The starting design is an 82-residue minibinder set against a YgjP-like metallopeptidase domain-containing protein. All structures and binding outcomes here are computed predictions, not measurements.

Target sequence: MPAYPQTVDFIAADDIPVRIVRSSKRKKTISSQWREDRLVVQVPAALNESTERAFVDEMLKKYRQRKSRQSAAVTEDSLMERATYLDLRYLDGLANPVSVRWVNNQNKRWGSATPIQRTIRLSAKLKYAPNWVQDYVLVHELVHLATPGQGHGKRFQDLLDRFERRAEADQYLAGFSAGFRAHAKENGQTDTETGGFDDLDDE

Starting binder: QAAVRRFVFDIEAMRAAGYTPEEIAAVEYMNRHGHPYPPPSPPSPDDPLDPDDPDDPDTLYVNLRPMLDEALRVYREDRRRR

The predicted pose of the binder on its target:
């Protein structure tokens, strides 16, 4: 009778340390996270060996792709600096964000703000949009931090209107959303909501 | 094709982990009939957020339920023909 959870550690070919955690309580999901300088892959104990290996290999490929994108962005990455600048320029520093991040797993909305935490997350899909459109979405979320509890009321609207190209940005984003939906339909995907500030359609 | 291809799970490990008898029978049916089912793909950047951890952008999730549900569907349909 094997004792679970069971861990297996190894070093992948490019020196990535991997920990597989096999759990008898986990039946129908696989997850992976980067924790404590290793890739932790949590799997159902019931996976057969070939399936486990295939999935771990694919998670490693995905991790390498994310790391490559993050390394390229670090030399140019000042998303927090952009947010701070836009806060000062448009909102007189009222938003005062403490964290702004690109996220790959946020598909229903272009961005989200958590005012109590003073954090902002932006959909990585916006990286395909021009910088001024990215700035508009960022300002939209910054206004949420500057107007906690106001939703999209008058104060929110007054602050957001300080962004000169607001109407143009809204039109761009509507077309951008339609483009993602059209692409998803051509590929036969059914979970394809991306875009909008309250609705997302993605593949 | 490889000499033997097993459908996603190991039967003895399924028993130890408390899968239902019907789930186990369905996986045994898929193994016996040799219809290969490719392993699930890892999640893409476009996959929905995990409701239990929406703030961790580096967490990747894969749902195996569709593969198990398909095995159950095929198994149940074969039993109905008998």
């Amino acid at each position: 009778m094997p004792a679970y959870p069971q861990t297996v550690d190894f070093i992948a070919a490019d020196d990535i340390p991997v920990r597989i955690v096999r759990s008898s309580k986990r039946k129908k999901t696989i997850s992976s996270q980067w924790r404590e300088d290793r890739l932790v892959v949590q799997v159902p104990a019931a996976l057969n060996e070939s399936t486990e290996r295939a999935f771990v290999d694919e998670m490693l490929k995905k991790y390498r792709q994310r790391k490559s994108r993050q390394s390229a962005a670090v030399t140019e990455d000042s998303l927090m600096e952009r947010a701070t600048y836009l806060d000062l320029r448009y909102l007189d520093g009222l938003a005062n964000p403490v964290s702004v991040r690109w996220v790959n797993n946020q598909n229903k909305r272009w961005g989200s703000a958590t005012p109590i935490q003073r954090t902002i997350r932006l959909s990585a899909k916006l990286k395909y949009a021009p910088n001024w459109v990215q700035d508009y979405v960022l300002v939209h979320e910054l206004v949420h931090l500057a107007t906690p509890g106001q939703g999209h009321g008058k104060r929110f609207q007054d602050l957001l209107d300080r962004f000169e190209r607001r109407a143009e940005a809204d039109q761009y984003l509507a077309g951008f959303s339609a483009g993602f939906r059209a692409h998803a339909k051509e590929n036969g995907q059914t979970d394809t909501e991306t875009g909008g500030f309250d609705d997302l359609d993605d593949e | 094709q490889a000499a033997v291809r097993r459908f996603v799970f190991d039967i003895e490990a399924m028993r130890a982990a408390g899968y239902t008898p019907e789930e186990i029978a369905a996986v045994e049916y898929m193994n016996r009939h040799g219809h290969p089912y490719p392993p699930p793909s890892p999640p893409s950047p476009d996959d929905p957020l995990d409701p239990d951890d929406p703030d961790d952008p580096d967490t990747l999730y894969v749902n195996l339920r569709p593969m198990l549900d398909e095995a159950l569907r095929v198994y149940r349909e074969d039993r109905r023909r008998r």

Two stretches of the binder pair with the target, backbone to backbone. Loop residues Val8 and Asp10 hydrogen-bond to target Asn48 and Ala46, while Leu60, Val62 and Leu64, running from a strand into the third helix, bond to target Ser32, Ile30 and Lys28. This design is our first reference, and any candidate that improves on the reference replaces it.

## Positions 2, 58 and 60

What happens with the loop swaps p.Ala2Leu and p.Asp58Gly, plus p.Leu60Asp in the strand? The calculation favors this candidate, which becomes the reference.

Leu2 reaches target Phe55 and Glu58, where alanine has no lasting contact. The salt bridge to target Arg66 passes from binder position 58 to Asp60, which keeps the strand pairing and lies against target Lys62. A carboxylate plausibly suits these basic neighbors better than leucine, though the three swaps share the credit.

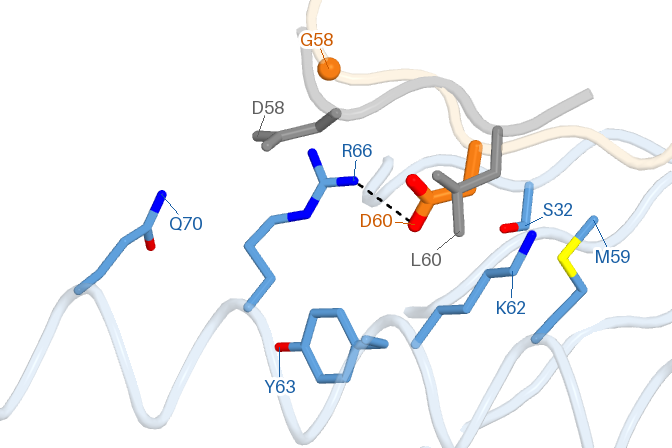
The swaps p.Leu60Asp and p.Asp58Gly near target Ser32, Lys62 and Arg66, with old side chains gray, new ones orange and target residues blue. In every panel, a dashed line is a polar contact in that particular model; a bond that most other predictions lack is treated as absent in the text.

## Positions 7 and 64

How about p.Phe7Tyr in the first loop with p.Leu64Lys in the third helix? This pair is strongly disfavored.

No reliable pose emerges, so we reason from the reference. There Phe7 bonds to target Asn48 through its backbone, while Leu64 nestles against target Ile30, Pro44 and Phase-independent hydrophobic surface on Phe55. Placing lysine's charge among such residues is the likelier cost.

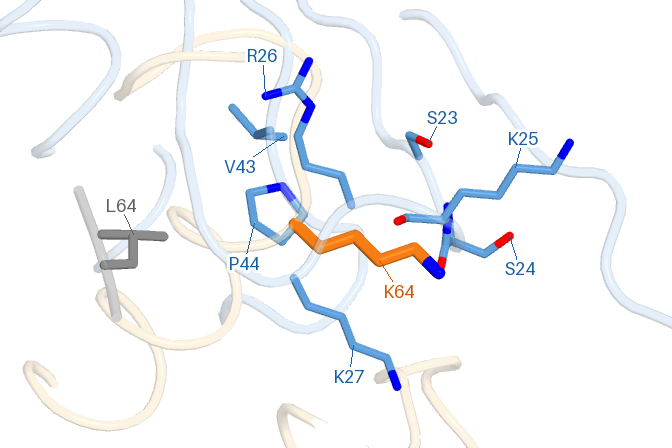
The swap p.Leu64Lys, laid onto the reference pose near target Lys27, Val43 and Pro44.

## Positions 10 and 64

Suppose we take p.Leu64Ile instead, with p.Asp10Pro in the loop? The calculation disfavors it heavily and cannot place the binder with confidence.

Both positions pair with the target's backbone in the reference, at its Lys28 and Ala46. Proline removes an amide hydrogen and restricts the loop, while isoleucine branches close to the main chain. Either could upset the pairing.

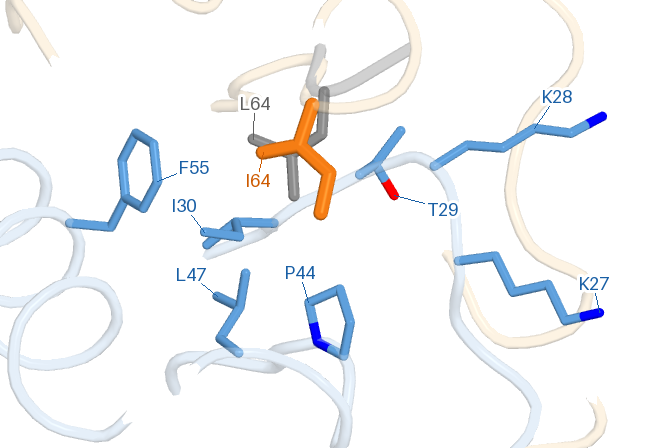
The swap p.Leu64Ile, overlaid on the reference pose among target Ile30, Pro44, Leu47 and Phe55.

## Positions 10 and 65

What do you expect from p.Asp10Thr with p.Arg65Tyr in the third helix? Together they are disfavored by a wide margin.

In the reference, Asp10 rests on target Asn48 and Arg65 on target Lys28. The candidate has no dependable pose, so contacts cannot tell us whether the branched threonine or the bulky ring is responsible.

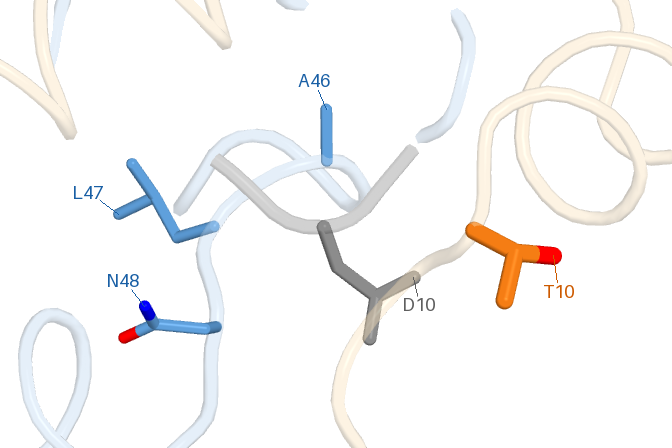
The swap p.Asp10Thr, placed on the reference pose beside target Ala46, Leu47 and Asn48.

## Positions 53 and 62

Where do p.Asp53Val in the long loop and p.Val62Ile in the strand take us? They are favored by the calculation, and both carry forward.

Ile62 keeps valine's contacts with target Ile30, Phe55 and Met59 and adds Glu58, suggesting that its extra carbon fills spare room. Val53 trades hydrogen bonds to target Thr29 and Ser31 for packing and gives up a salt bridge to Arg26. Elsewhere, binder Arg5 gains a hydrogen bond to target Ser50, so the benefit may be spread out.

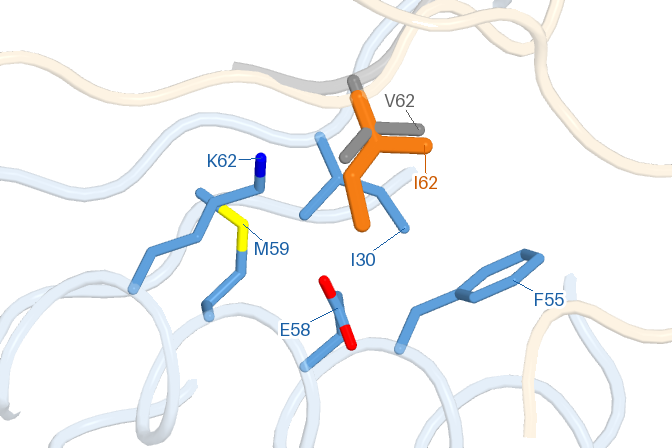
The swap p.Val62Ile amid target Ile30, Phe55, Glu58 and Met59.

## Positions 19 and 60

What if the loop swap p.Tyr19Phe accompanies p.Asp60Tyr? The calculation disfavors the pair, and the reference stands.

Phe19 touches target Lys27 and Ala46 just as tyrosine does. Tyr60 gains contact with target Met59 and a hydrogen bond to Lys62, but forfeits the salt bridge to Arg66. That charge pair may be worth more than what replaces it.

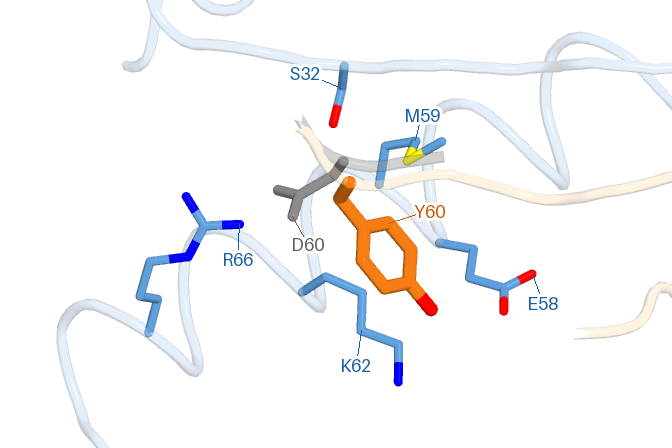
The swap p.Asp60Tyr near target Met59, Lys62 and Arg66, with the reference laid onto the new pose.

## Positions 50, 52 and 61

How do p.Asp50Thr and p.Asp52His in the long loop fare alongside p.Tyr61Thr in the strand? They are sharply disfavored.

In the reference, Asp50 hydrogen-bonds to the target backbone from Lys27 to Thr29, and Asp52 forms a salt bridge with target Arg26. Neither replacement holds a steady contact, the binder shifts, and position 61 moves from target Ser31 to Thr29. This basic stretch of the target seems to prefer acidic partners.

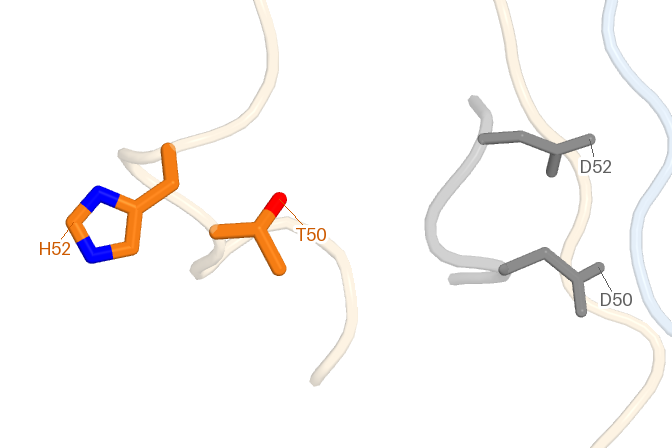
The swaps p.Asp50Thr and p.Asp52His, with the reference laid onto the new pose and no target residue near enough to draw.

## Positions 5, 8 and 62

And p.Arg5Leu and p.Val8Tyr in the first loop, with p.Ile62Val? This trio is disfavored by the calculation.

Leu5 cannot make arginine's hydrogen bonds to target Ser50 and Thr51, and only grazes the latter. Tyr8 loses the backbone pairing with target Asn48, and Val62 falls short of target Glu58 and Met59. Each loss could contribute.

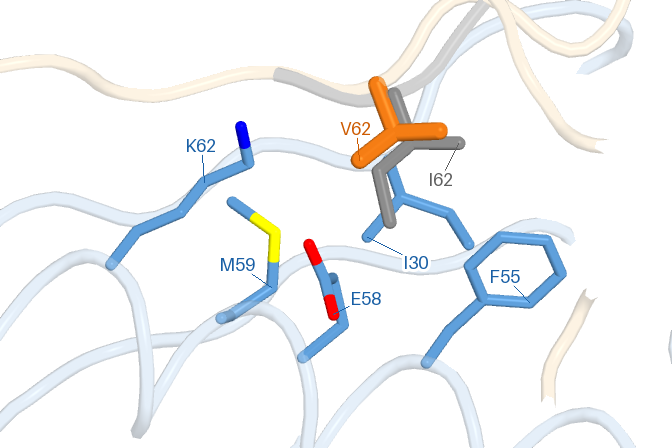
The swap p.Ile62Val facing target Phe55, Glu58 and Met59.

## Positions 14 and 60

What becomes of p.Asp60Tyr when its partner is p.Met14Leu in the first helix? The calculation strongly disfavors the combination.

Met14 only brushes target Ala46, and leucine makes no stable contact. Tyr60 again lacks the bridge to target Arg66, and the pose moves, taking binder Leu2 off target Phe55. Methionine may help support the binder's own fold, but that is conjecture.

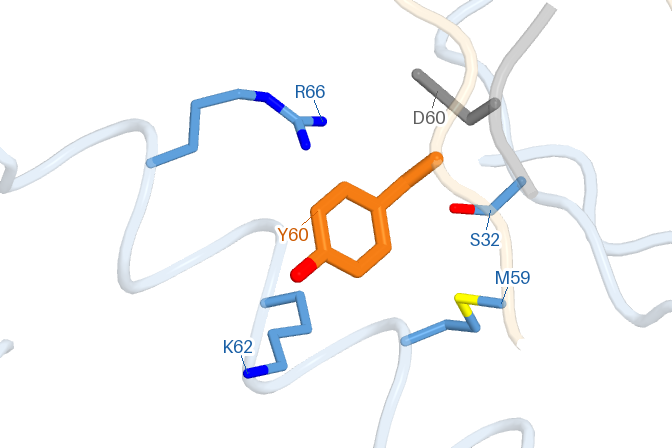
The swap p.Asp60Tyr by target Ser32, Met59, Lys62 and Arg66, with the reference superimposed on the new pose.

## Positions 10, 19 and 62

What is your guess for p.Asp10Ile, p.Tyr19Asp and p.Ile62Trp? The candidate is heavily disfavored, with no trustworthy pose.

Tryptophan may be too large for the space isoleucine occupies against target Phe55 and Met59. But the binder also loses the ring that lies on target Lys27 and Ala46, and the aspartate beside target Asn48, so the blame cannot be assigned.

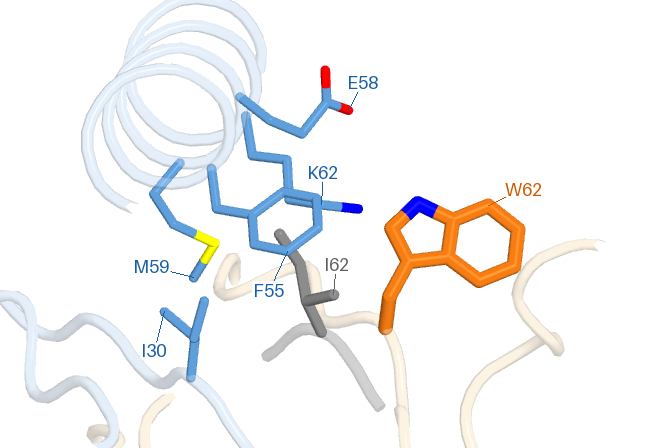
The swap p.Ile62Trp, laid onto the reference pose by target Ile30, Phe55 and Met59.

## Positions 40 and 65

How does the binder take p.Pro40Ile in the long loop and p.Arg65Pro in the third helix? These swaps are disfavored by a large margin.

Pro40 leans on target Phe55 and Arg65 on target Lys28, and neither contact survives. Removing a proline may loosen the loop, while adding one may strain the helix next to binder Leu64.

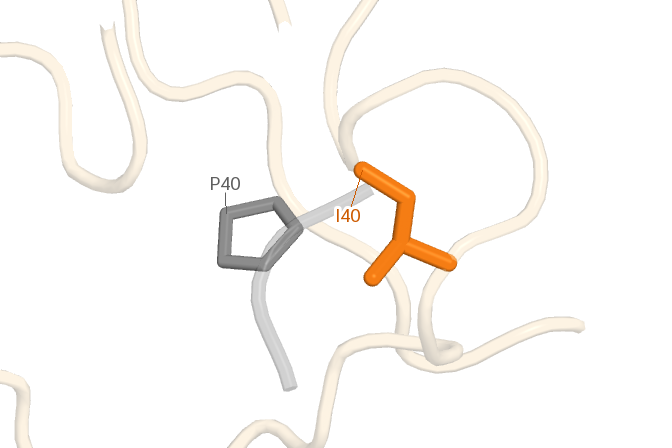
The swap p.Pro40Ile, with the reference overlaid on the new pose and no target residue within drawing range.

## Positions 17 and 65

What about p.Ala17Ile in the first helix with p.Arg65Ala? The calculation favors them, giving us a new reference.

Ile17 keeps alanine's contact with target Ser24 and extends to Ala45 and Ala46, small nonpolar residues that suit a larger hydrophobic partner. Ala65 still touches target Lys28, suits a helix and removes a positive charge beside that lysine. Either change, or both, could explain the gain.

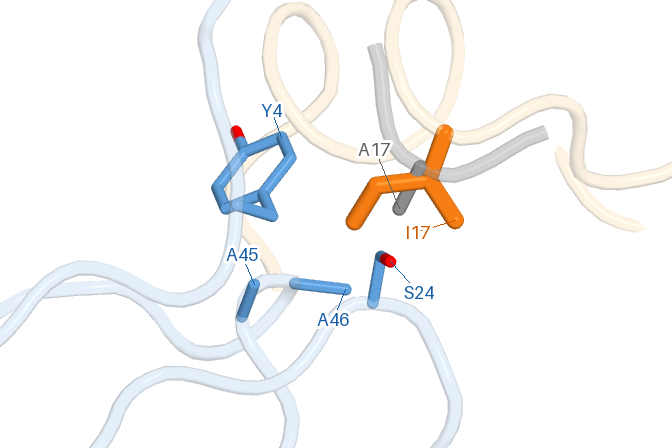
The swap p.Ala17Ile near target Tyr4, Ser24, Ala45 and Ala46, with the previous reference laid onto the new pose.

## Positions 7 and 59

Which way do the loop swaps p.Phe7Leu and p.Thr59Ile go? They are disfavored, so neither is kept.

Leu7 preserves the backbone hydrogen bonds to target Asn48 and Thr51. Ile59 merely touches target Gln33 where threonine hydrogen-bonds to it, and binder Pro54 loses contact with the same glutamine. The missing hydroxyl is a reasonable suspect.

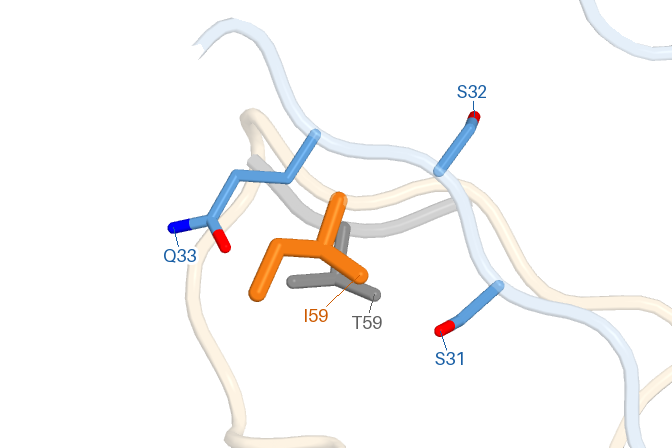
The swap p.Thr59Ile beside target Ser31, Ser32 and Gln33.

## Positions 62 and 65

What follows from p.Ile62Val together with p.Ala65Asp? The calculation disfavors this strongly.

Val62 keeps its backbone bond to target Ile30 but loses the packing against Phe55, Glu58 and Met59. Asp65 touches target Lys28, as alanine does, yet forms no salt bridge. Thinner packing and a residue less suited to a helix may both count.

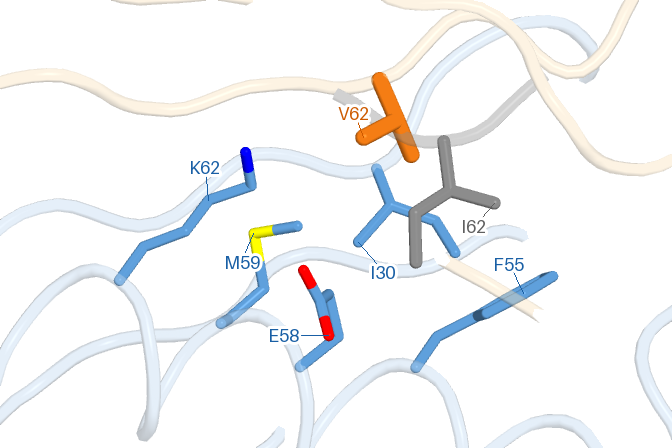
The swap p.Ile62Val with target Ile30, Phe55, Glu58 and Met59.

## Positions 8, 10 and 23

How would you call p.Val8Glu and p.Asp10Thr, with p.Glu23Gly in the second helix? This candidate is strongly disfavored, and its placement is uncertain.

In the reference, Val8 and Asp10 hold the loop against target Asn48 and Ala46, while Glu23 forms a salt bridge with target Lys27. Glycine cannot make that bridge, and the loop swaps may disturb the backbone pairing.

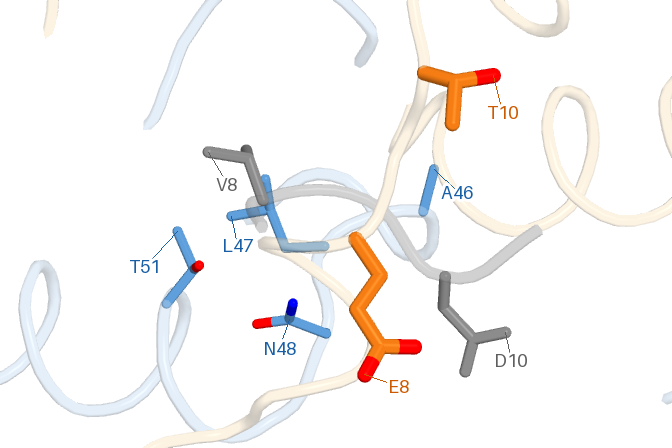
The swaps p.Val8Glu and p.Asp10Thr, set on the reference pose by target Ala46, Asn48 and Thr51.

## What the target asks of a binder

The best design carries p.Ala2Leu, p.Ala17Ile, p.Asp53Val, p.Asp58Gly, p.Leu60Asp, p.Val62Ile and p.Arg65Ala. The calculation favors it greatly over the start and predicts its interface with confidence.

Final binder: QLAVRRFVFDIEAMRAIGYTPEEIAAVEYMNRHGHPYPPPSPPSPDDPLDPDVPDDPGTDYINLAPMLDEALRVYREDRRRR

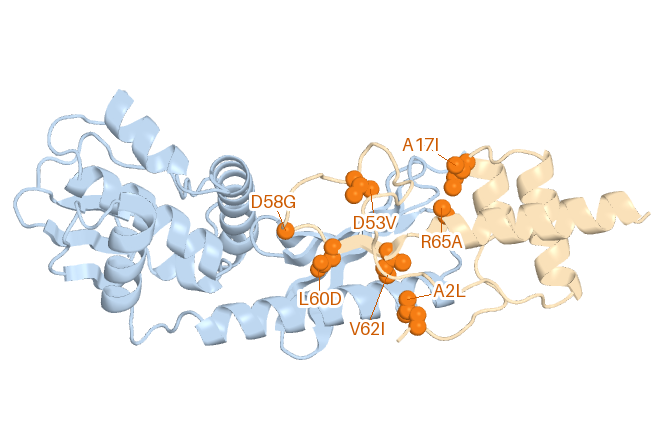
The whole final complex, with the target pale blue, the binder pale orange and side chains that differ from the start as orange spheres.

The predictions favor backbone pairing through binder positions 8, 10, 60, 62 and 64. Because the swaps always come in groups, the side-chain preferences are inferences. Hydrophobic residues of fitting size appear to suit the nonpolar patches: Leu2, Pro40, Ile62 and Leu64 around target Phe55, and Ile17 over target Ala45 and Ala46. Acids suit the basic ones: Asp50 and Asp52 along target Arg26 to Thr29, and Asp60 at target Arg66. Binder Arg5 and Thr59 add hydrogen bonds, and alanine suffices at position 65.

The predictions run against candidates that replace binder Asp10, remove the acids at 50, 52 or 60, shrink or greatly enlarge Ile62, exchange Leu64 for lysine or isoleucine, or put tyrosine, proline or aspartate at 65.